# Reading a nanobody interface on a TrfB repressor domain, one variant at a time

Target, a TrfB transcriptional repressor protein domain-containing protein from Methylococcaceae (possibly one domain of it): MADADFSRAYAMSPAPEIDNELFERVSRQLRRWSDRSIGVAKSIIIDGLSLSEAASKHDMSPQQANVIRARFVEKADKVRLESFMEREKPKRPNVELDAFKPEILILDEKGYTVEQIISFLAENNVIATATTIRNFLKGN

Starting binder, a nanobody of 116 residues: EVQLVESGGGLVQAGGSLGLSCSASGLTFRIQAMGWYRQAPGKQREFVARITSQGSTLYADTVKGRFTISRDNAKNTVYLQMNSLKPEDTAVYYCSSVDYGGNQYWGQGTLVTVSS

Residues are numbered sequentially along each chain as shown, not by an antibody scheme. All structures and binding outcomes described here come from a computer model, not from laboratory measurement.

The modelled site on the target combines a loop around Glu17, the helical residue Ile45, the loop Gly48-Leu49-Ser50, and the helical residues Leu51 and Glu53. In the starting binder, CDR1 supplies Phe29, which packs on the target's Pro14, Gln32, which hydrogen-bonds to the backbone of Ile45, and Ala33, which sits against Gly48. From CDR2, Arg50 forms a salt bridge with Glu53 and packs on Gly48 and Leu49, while Gln54 hydrogen-bonds to Glu17. CDR3 contributes Val98 and Gln104, both against Ser50, and Gly102, whose backbone pairs with that of Leu51. Framework Tyr37 hydrogen-bonds to Glu53.

Each variant below is built on the best design so far, and its substitutions are kept only if the model ranks it higher.

## 1. Gln32Asn

This variant shortens a CDR1 side chain while keeping its amide. Predicted affinity falls, and the starting design stays in place. Gln32 had hydrogen-bonded to the backbone of the target's Ile45; with Asn32 the model no longer settles on a reliable placement, so no replacement contact can be read. Perhaps the shorter side chain serves this contact less well in the starting design.

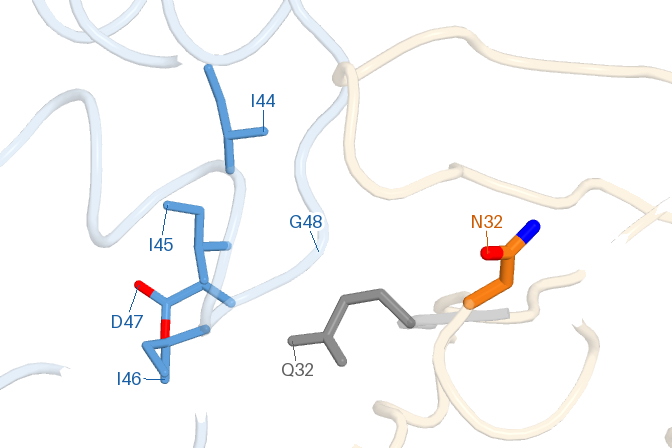
Gln32Asn, with the old side chain in gray, the new one in orange and target residues Ile44, Ile45, Ile46, Asp47 and Gly48 in blue. Here and below, any dashes link polar atoms that lie close in one sampled model; the text counts only contacts that most of the models share.

## 2. Gly102Leu

Here a CDR3 glycine gains a branched hydrophobic side chain. The modelled interaction gets much weaker, and the substitution is dropped. Gly102 has no side chain to offer; its part is a backbone-to-backbone hydrogen bond with the target's Leu51. The leucine variant has no dependable pose, possibly because the added bulk disturbs that close backbone pairing.

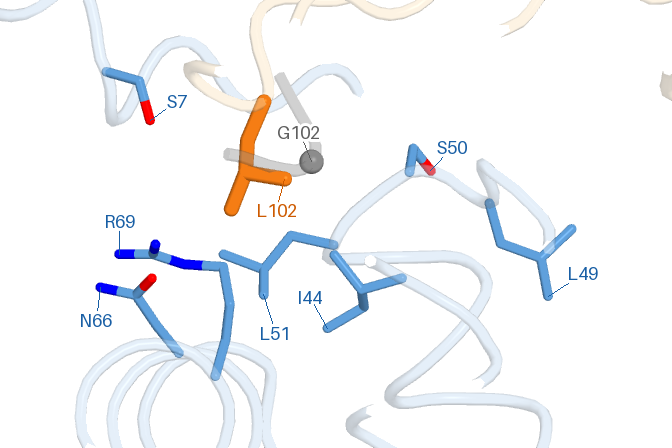
Gly102Leu beside target residues Ser7, Ile44, Leu49, Ser50, Leu51, Asn66 and Arg69.

## 3. Gln104Tyr

At the far end of CDR3, an amide gives way to a large aromatic ring. This is expected to reduce affinity sharply, so Gln104 remains. It both hydrogen-bonds to and packs against the target's Ser50, a small polar residue. The model cannot place the tyrosine variant with confidence. The ring's greater bulk is a likely problem, though the lost amide could matter as well.

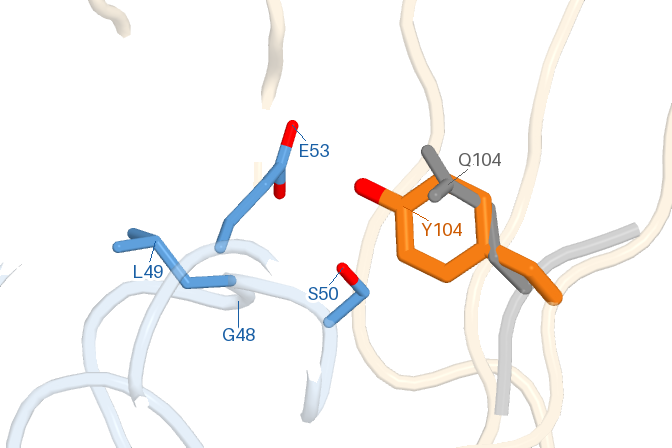
Gln104Tyr, with the variant laid onto the earlier design's pose, near target residues Gly48, Leu49, Ser50 and Glu53.

## 4. Gln32Arg

CDR1 position 32 now receives a long, positively charged side chain. Predicted affinity drops by a large margin, and Gln32 is retained. The neutral glutamine had been bonded to the backbone of Ile45; the arginine variant yields no trustworthy arrangement at the interface. A charged group is probably a poor match for the isoleucines here, even with acidic residues elsewhere in the site.

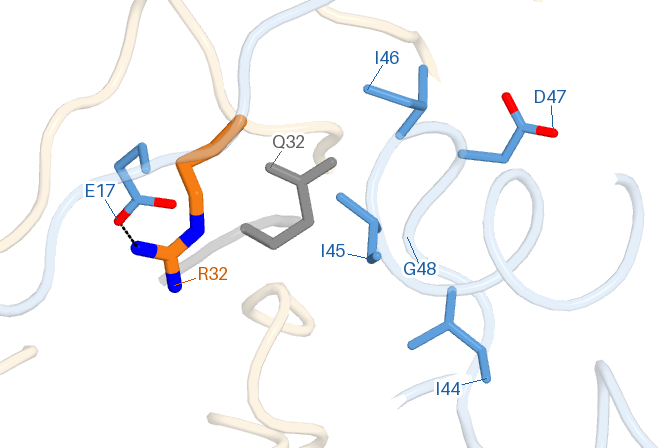
Gln32Arg near target residues Glu17, Ile44, Ile45, Ile46, Asp47 and Gly48.

## 5. Phe29Ser, Gln54Arg and Leu58Tyr

One substitution falls in CDR1 and two in CDR2. Together they are expected to enhance affinity, and all three are carried forward. Ser29 gives up the packing of Phe29 on the target's Pro14. Arg54 replaces a hydrogen bond to Glu17 with a salt bridge, and also packs on Glu17 and Asp19. Tyr58 hydrogen-bonds to and packs on Asp47, where Leu58 had no lasting contact. The binder's unchanged Ser53 gains a hydrogen bond to Glu17.

Arginine's positive charge plausibly suits this acidic patch, but the trio was tested as a set, so the gain cannot be assigned to any one member.

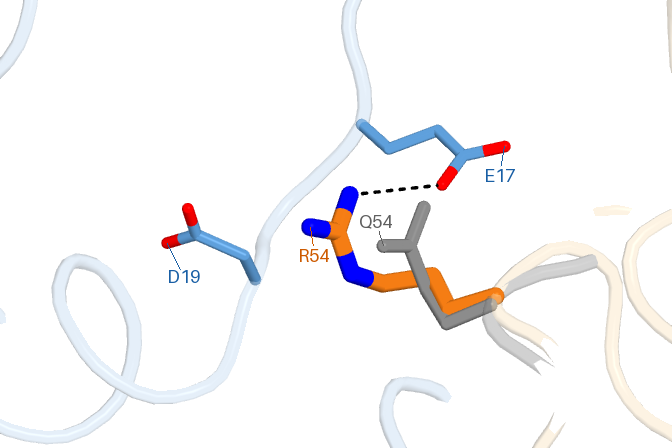
Gln54Arg, with the old binder laid onto the new pose, beside target residues Glu17 and Asp19.

## 6. Val98Tyr, Gly101Trp and Gln104Asn

Three CDR3 positions change at once. The modelled interaction becomes far weaker, and none of the substitutions is kept. Previously Val98 packed on the target's Ser50, Gln104 packed and hydrogen-bonded there too, and Gly101 made only marginal contact with Leu51, Asn66 and Arg69. The new side chains have no reliable positions. Two bulky aromatics may simply be too much for this part of the interface, but the shortened amide at 104 could also contribute, and the variant cannot separate them.

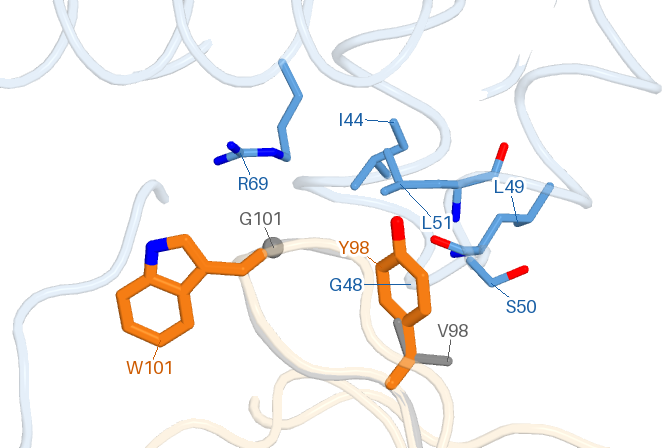
Gly101Trp and Val98Tyr, with the variant laid onto the earlier design's pose, near target residues Ile44, Gly48, Leu49, Ser50, Leu51 and Arg69.

## 7. Tyr100Ile

This CDR3 substitution trades an aromatic residue with a hydroxyl for an aliphatic one. Predicted affinity rises, and Ile100 joins the best design so far. The contacts do not obviously account for it: Tyr100 had hydrogen-bonded to the target's Glu17, whereas Ile100 only grazes Ala15 and Arg69. Ser53 also loses its hydrogen bond to Glu17. On the credit side, the binder's Gln32 now packs on Ile45, which seems a modest return for two lost hydrogen bonds.

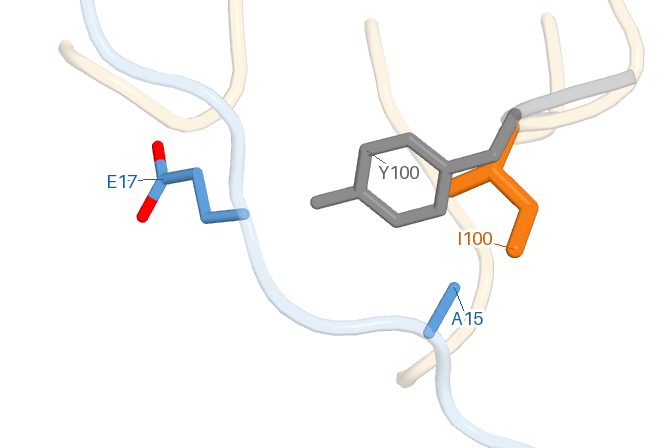
Tyr100Ile beside target residues Ala15 and Glu17.

## 8. Ala33Ser

A hydroxyl is added to a small CDR1 side chain. Predicted affinity is essentially unchanged, and Ala33 stays. Both residues pack on the target's Gly48, and Ser33 adds a hydrogen bond to that glycine's backbone. The binder's pose shifts as well, so the extra bond may be offset elsewhere; the contacts do not show where.

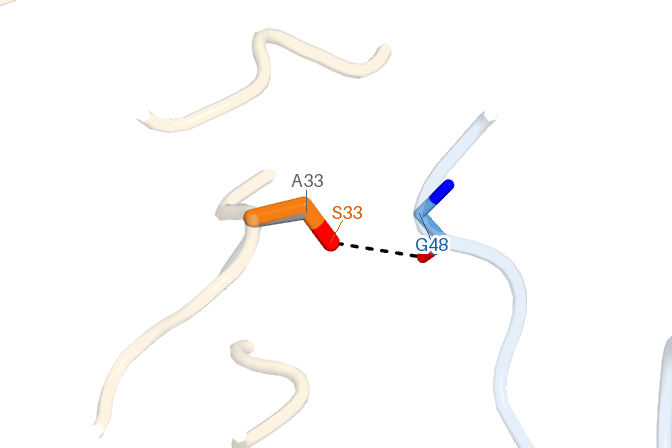
Ala33Ser, with the old binder laid onto the new pose, beside target residue Gly48.

## 9. Gln32Tyr

Position 32 is now tested with an aromatic ring. The substitution is expected to reduce affinity severely and is not adopted. In the best design so far, Gln32 hydrogen-bonds to the backbone of Ile44 and packs on Ile45. Tyr32 produces no convincing pose. Tyrosine can form hydrogen bonds too, so its bulk is the more likely difficulty.

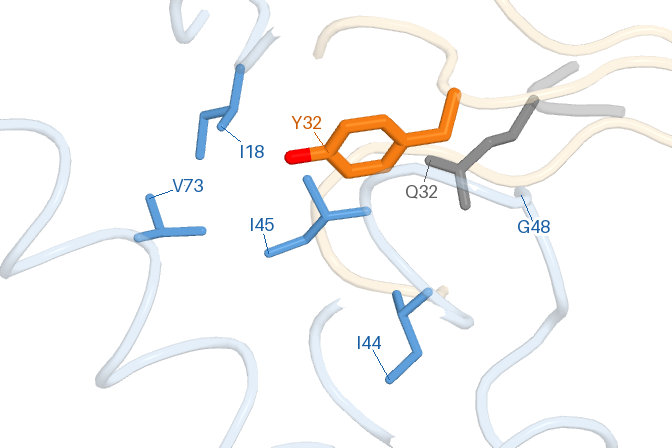
Gln32Tyr near target residues Ile18, Ile44, Ile45, Gly48 and Val73.

## 10. Gln32Ile

The same CDR1 position receives a purely hydrophobic side chain. Again the model predicts a large loss, and Gln32 survives. Ile32 loses the hydrogen bond to the backbone of Ile44 and makes only slight contact with Ile44, Ile45 and Gly48. Elsewhere in the binder, Arg30 forms a salt bridge with Glu17 and Thr52 packs on Asp47, yet these gains do not rescue the variant. The likely lesson is that greasy neighbors do not make up for a missing polar group here.

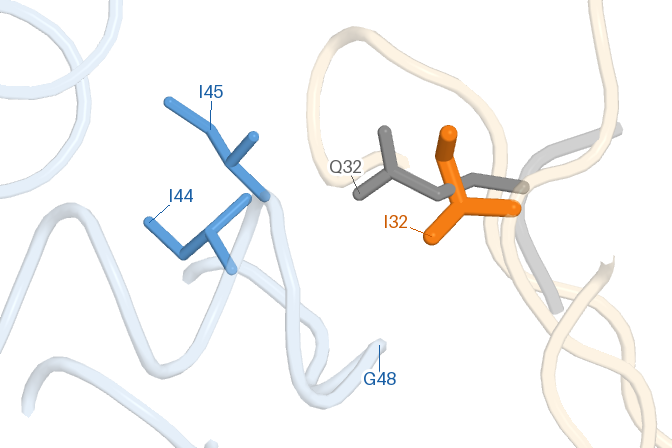
Gln32Ile beside target residues Ile44, Ile45 and Gly48.

## 11. Ala33Tyr

Where serine was tried before, a much larger aromatic side chain now replaces Ala33. Predicted affinity collapses, and the alanine is kept. Ala33 lies against the target's Gly48; with Tyr33, the model finds no pose it can support. Size is the natural suspect, since the small serine was tolerated at this position.

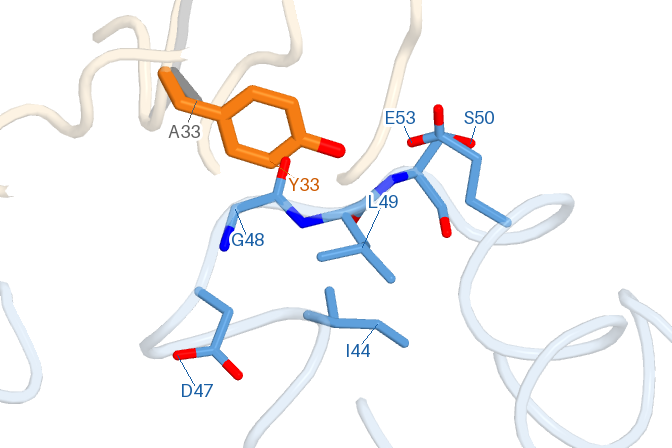
Ala33Tyr, with the variant laid onto the earlier design's pose, near target residues Ile44, Asp47, Gly48, Leu49, Ser50 and Glu53.

## 12. Thr28Ile

This substitution makes a CDR1 residue more hydrophobic. The model sees practically no difference in binding, and Thr28 stays. Neither side chain keeps a stable contact with the target, so the neutral result is unsurprising: position 28 appears to lie outside the working interface.

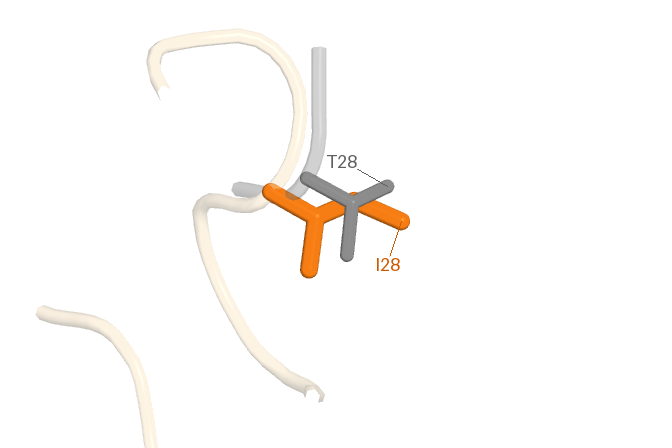
Thr28Ile, with no target residue close enough to be drawn.

## 13. Gln104His

Gln104 in CDR3 is replaced by another polar residue, this time with a ring. The modelled interaction weakens greatly, and glutamine is retained. Its hydrogen bond and packing against the target's Ser50 have no readable counterpart in the histidine variant, which lacks a confident pose. Polarity alone is apparently not enough; histidine's ring does not replace the flexible amide side chain.

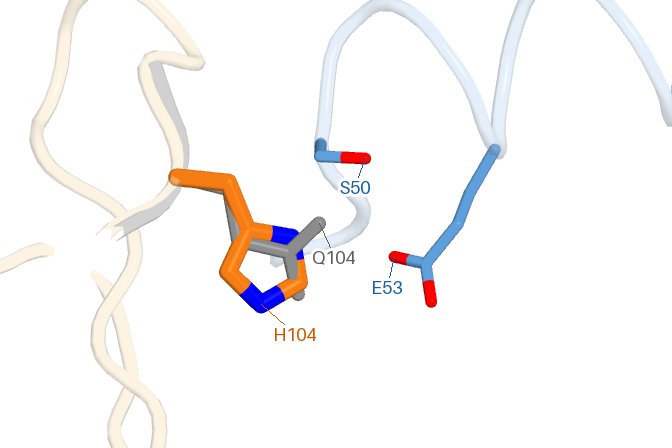
Gln104His, with the variant laid onto the earlier design's pose, near target residues Ser50 and Glu53.

## 14. Gln32Asn, revisited

The first substitution returns, now alongside Ser29, Arg54, Tyr58 and Ile100. This time predicted affinity rises, and Asn32 is carried forward. Gln32 had bonded to the backbone of Ile44 and packed on Ile45; Asn32 hydrogen-bonds to the backbone of both isoleucines. The shorter amide seems to suit the altered interface, although the contacts do not reveal which earlier change made the difference.

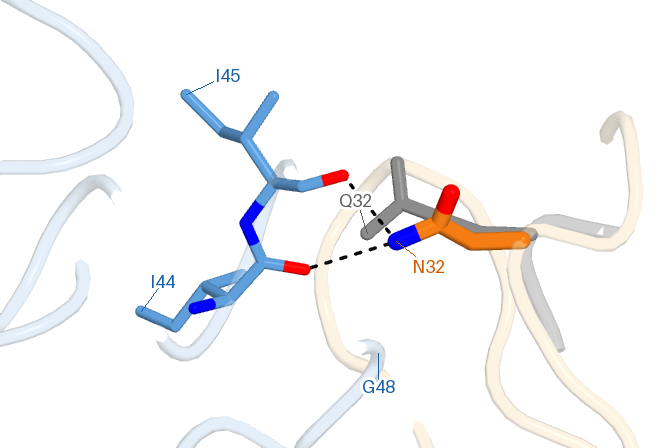
Gln32Asn beside target residues Ile44, Ile45 and Gly48.

## 15. Val98Ala

A CDR3 valine is trimmed to alanine. This modest-looking cut is expected to reduce affinity drastically, so Val98 remains. Valine packs on the target's Ser50, while the alanine variant has no reliable pose. The smaller side chain probably leaves too little contact surface at this point.

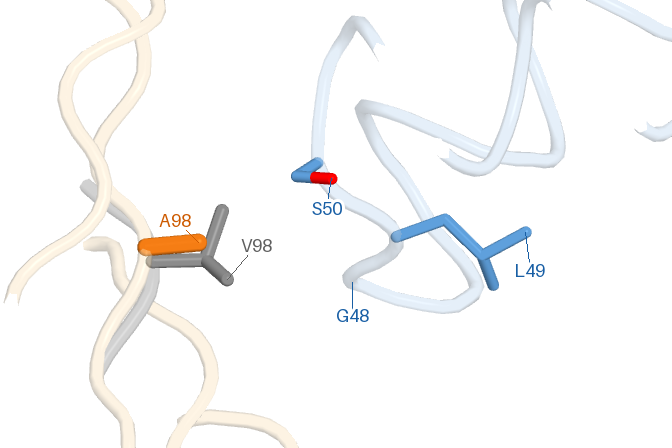
Val98Ala, with the variant laid onto the earlier design's pose, near target residues Gly48, Leu49 and Ser50.

## 16. Arg54Leu

The CDR2 arginine introduced earlier gives way to a neutral, hydrophobic residue. Predicted affinity barely moves, and Arg54 is kept. Arg54 had a salt bridge with Glu17, packing on Glu17, Asp19 and Ile46, and a hydrogen bond to the backbone of Ile46. Leu54 preserves only the packing on Glu17 and Asp19. The binder's Arg30 now packs on Glu17, which may partly compensate.

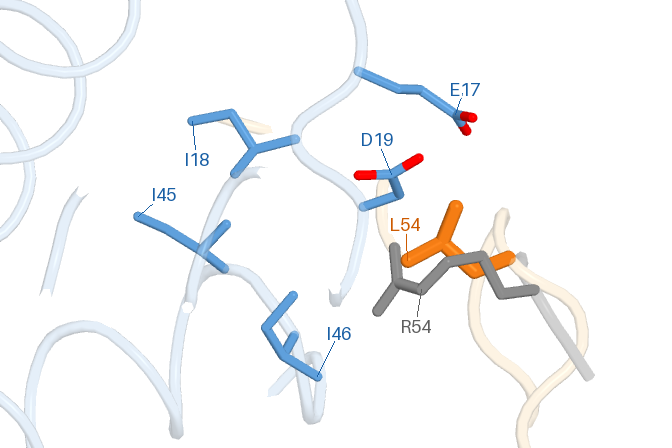
Arg54Leu near target residues Glu17, Ile18, Asp19, Ile45 and Ile46.

## 17. Ser53Ile, Gly101Ala and Gly102Phe

One CDR2 and two CDR3 residues change together. The variant is predicted to bind far less well, and all three substitutions are discarded. Ile53 packs on the target's Glu17, and Phe102 packs on Ile44, Ile45 and Arg69, but the backbone hydrogen bond between Gly102 and Leu51 disappears. Ala101 makes no stable contact. The pose shifts, costing Arg54 its packing on Glu17 and Gln104 both its contacts with Ser50. New hydrophobic packing apparently does not repay these losses, though no single substitution can be blamed.

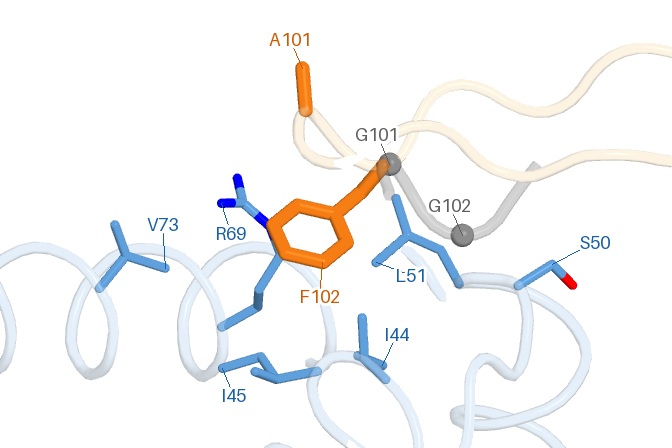
Gly102Phe and Gly101Ala near target residues Ile44, Ile45, Ser50, Leu51, Arg69 and Val73.

## The final design and what this target wants

The overall best is the variant from trial 14, carrying Phe29Ser, Gln32Asn, Gln54Arg, Leu58Tyr and Tyr100Ile. Its predicted affinity is far higher than the starting design's, and its modelled interface is confident.

Final binder: EVQLVESGGGLVQAGGSLGLSCSASGLTSRINAMGWYRQAPGKQREFVARITSRGSTYYADTVKGRFTISRDNAKNTVYLQMNSLKPEDTAVYYCSSVDIGGNQYWGQGTLVTVSS

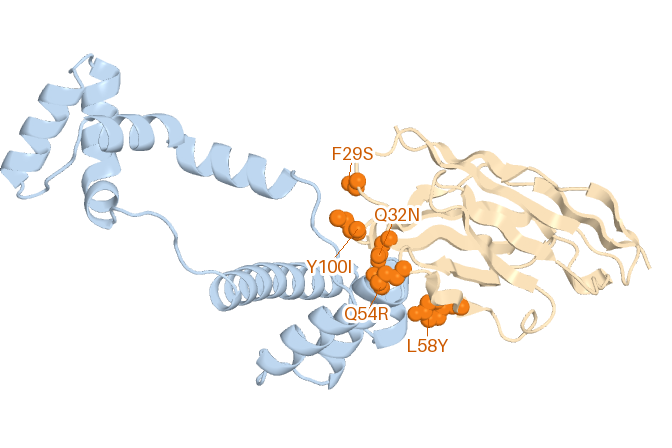
The whole final complex, with the target in pale blue, the binder in pale orange and the side chains that differ from the start as orange spheres.

The predictions favor a compact, well-matched CDR3. Position 102 is best left as glycine, pairing through its backbone with Leu51: leucine fails there alone, and phenylalanine fails in a group. Position 104 wants glutamine against Ser50, since tyrosine and histidine each fail. Position 98 favors valine; alanine appears too small, while tyrosine was tested only in company.

In CDR1, position 32 calls for a neutral amide that reaches the backbone of Ile44 and Ile45. Whether asparagine or glutamine is better depends on the rest of the binder, but arginine, tyrosine and isoleucine all do badly. Position 33 needs a small residue against Gly48, with alanine and serine about equal and tyrosine far too large.

CDR2 faces an acidic stretch of the target. Arg54 and Tyr58 make sensible contacts with Glu17, Asp19 and Asp47, but they arrived together with Ser29, and leucine later performs about as well as arginine at 54. That charge is therefore an option, not a proven need. Arg50 and framework Tyr37 also contact the target in the final model, but neither was varied, so their importance remains untested.

Above all, the predictions warn against adding bulk to the tight contacts around Gly48, Ser50 and Leu51, and against judging a substitution by its new contacts alone.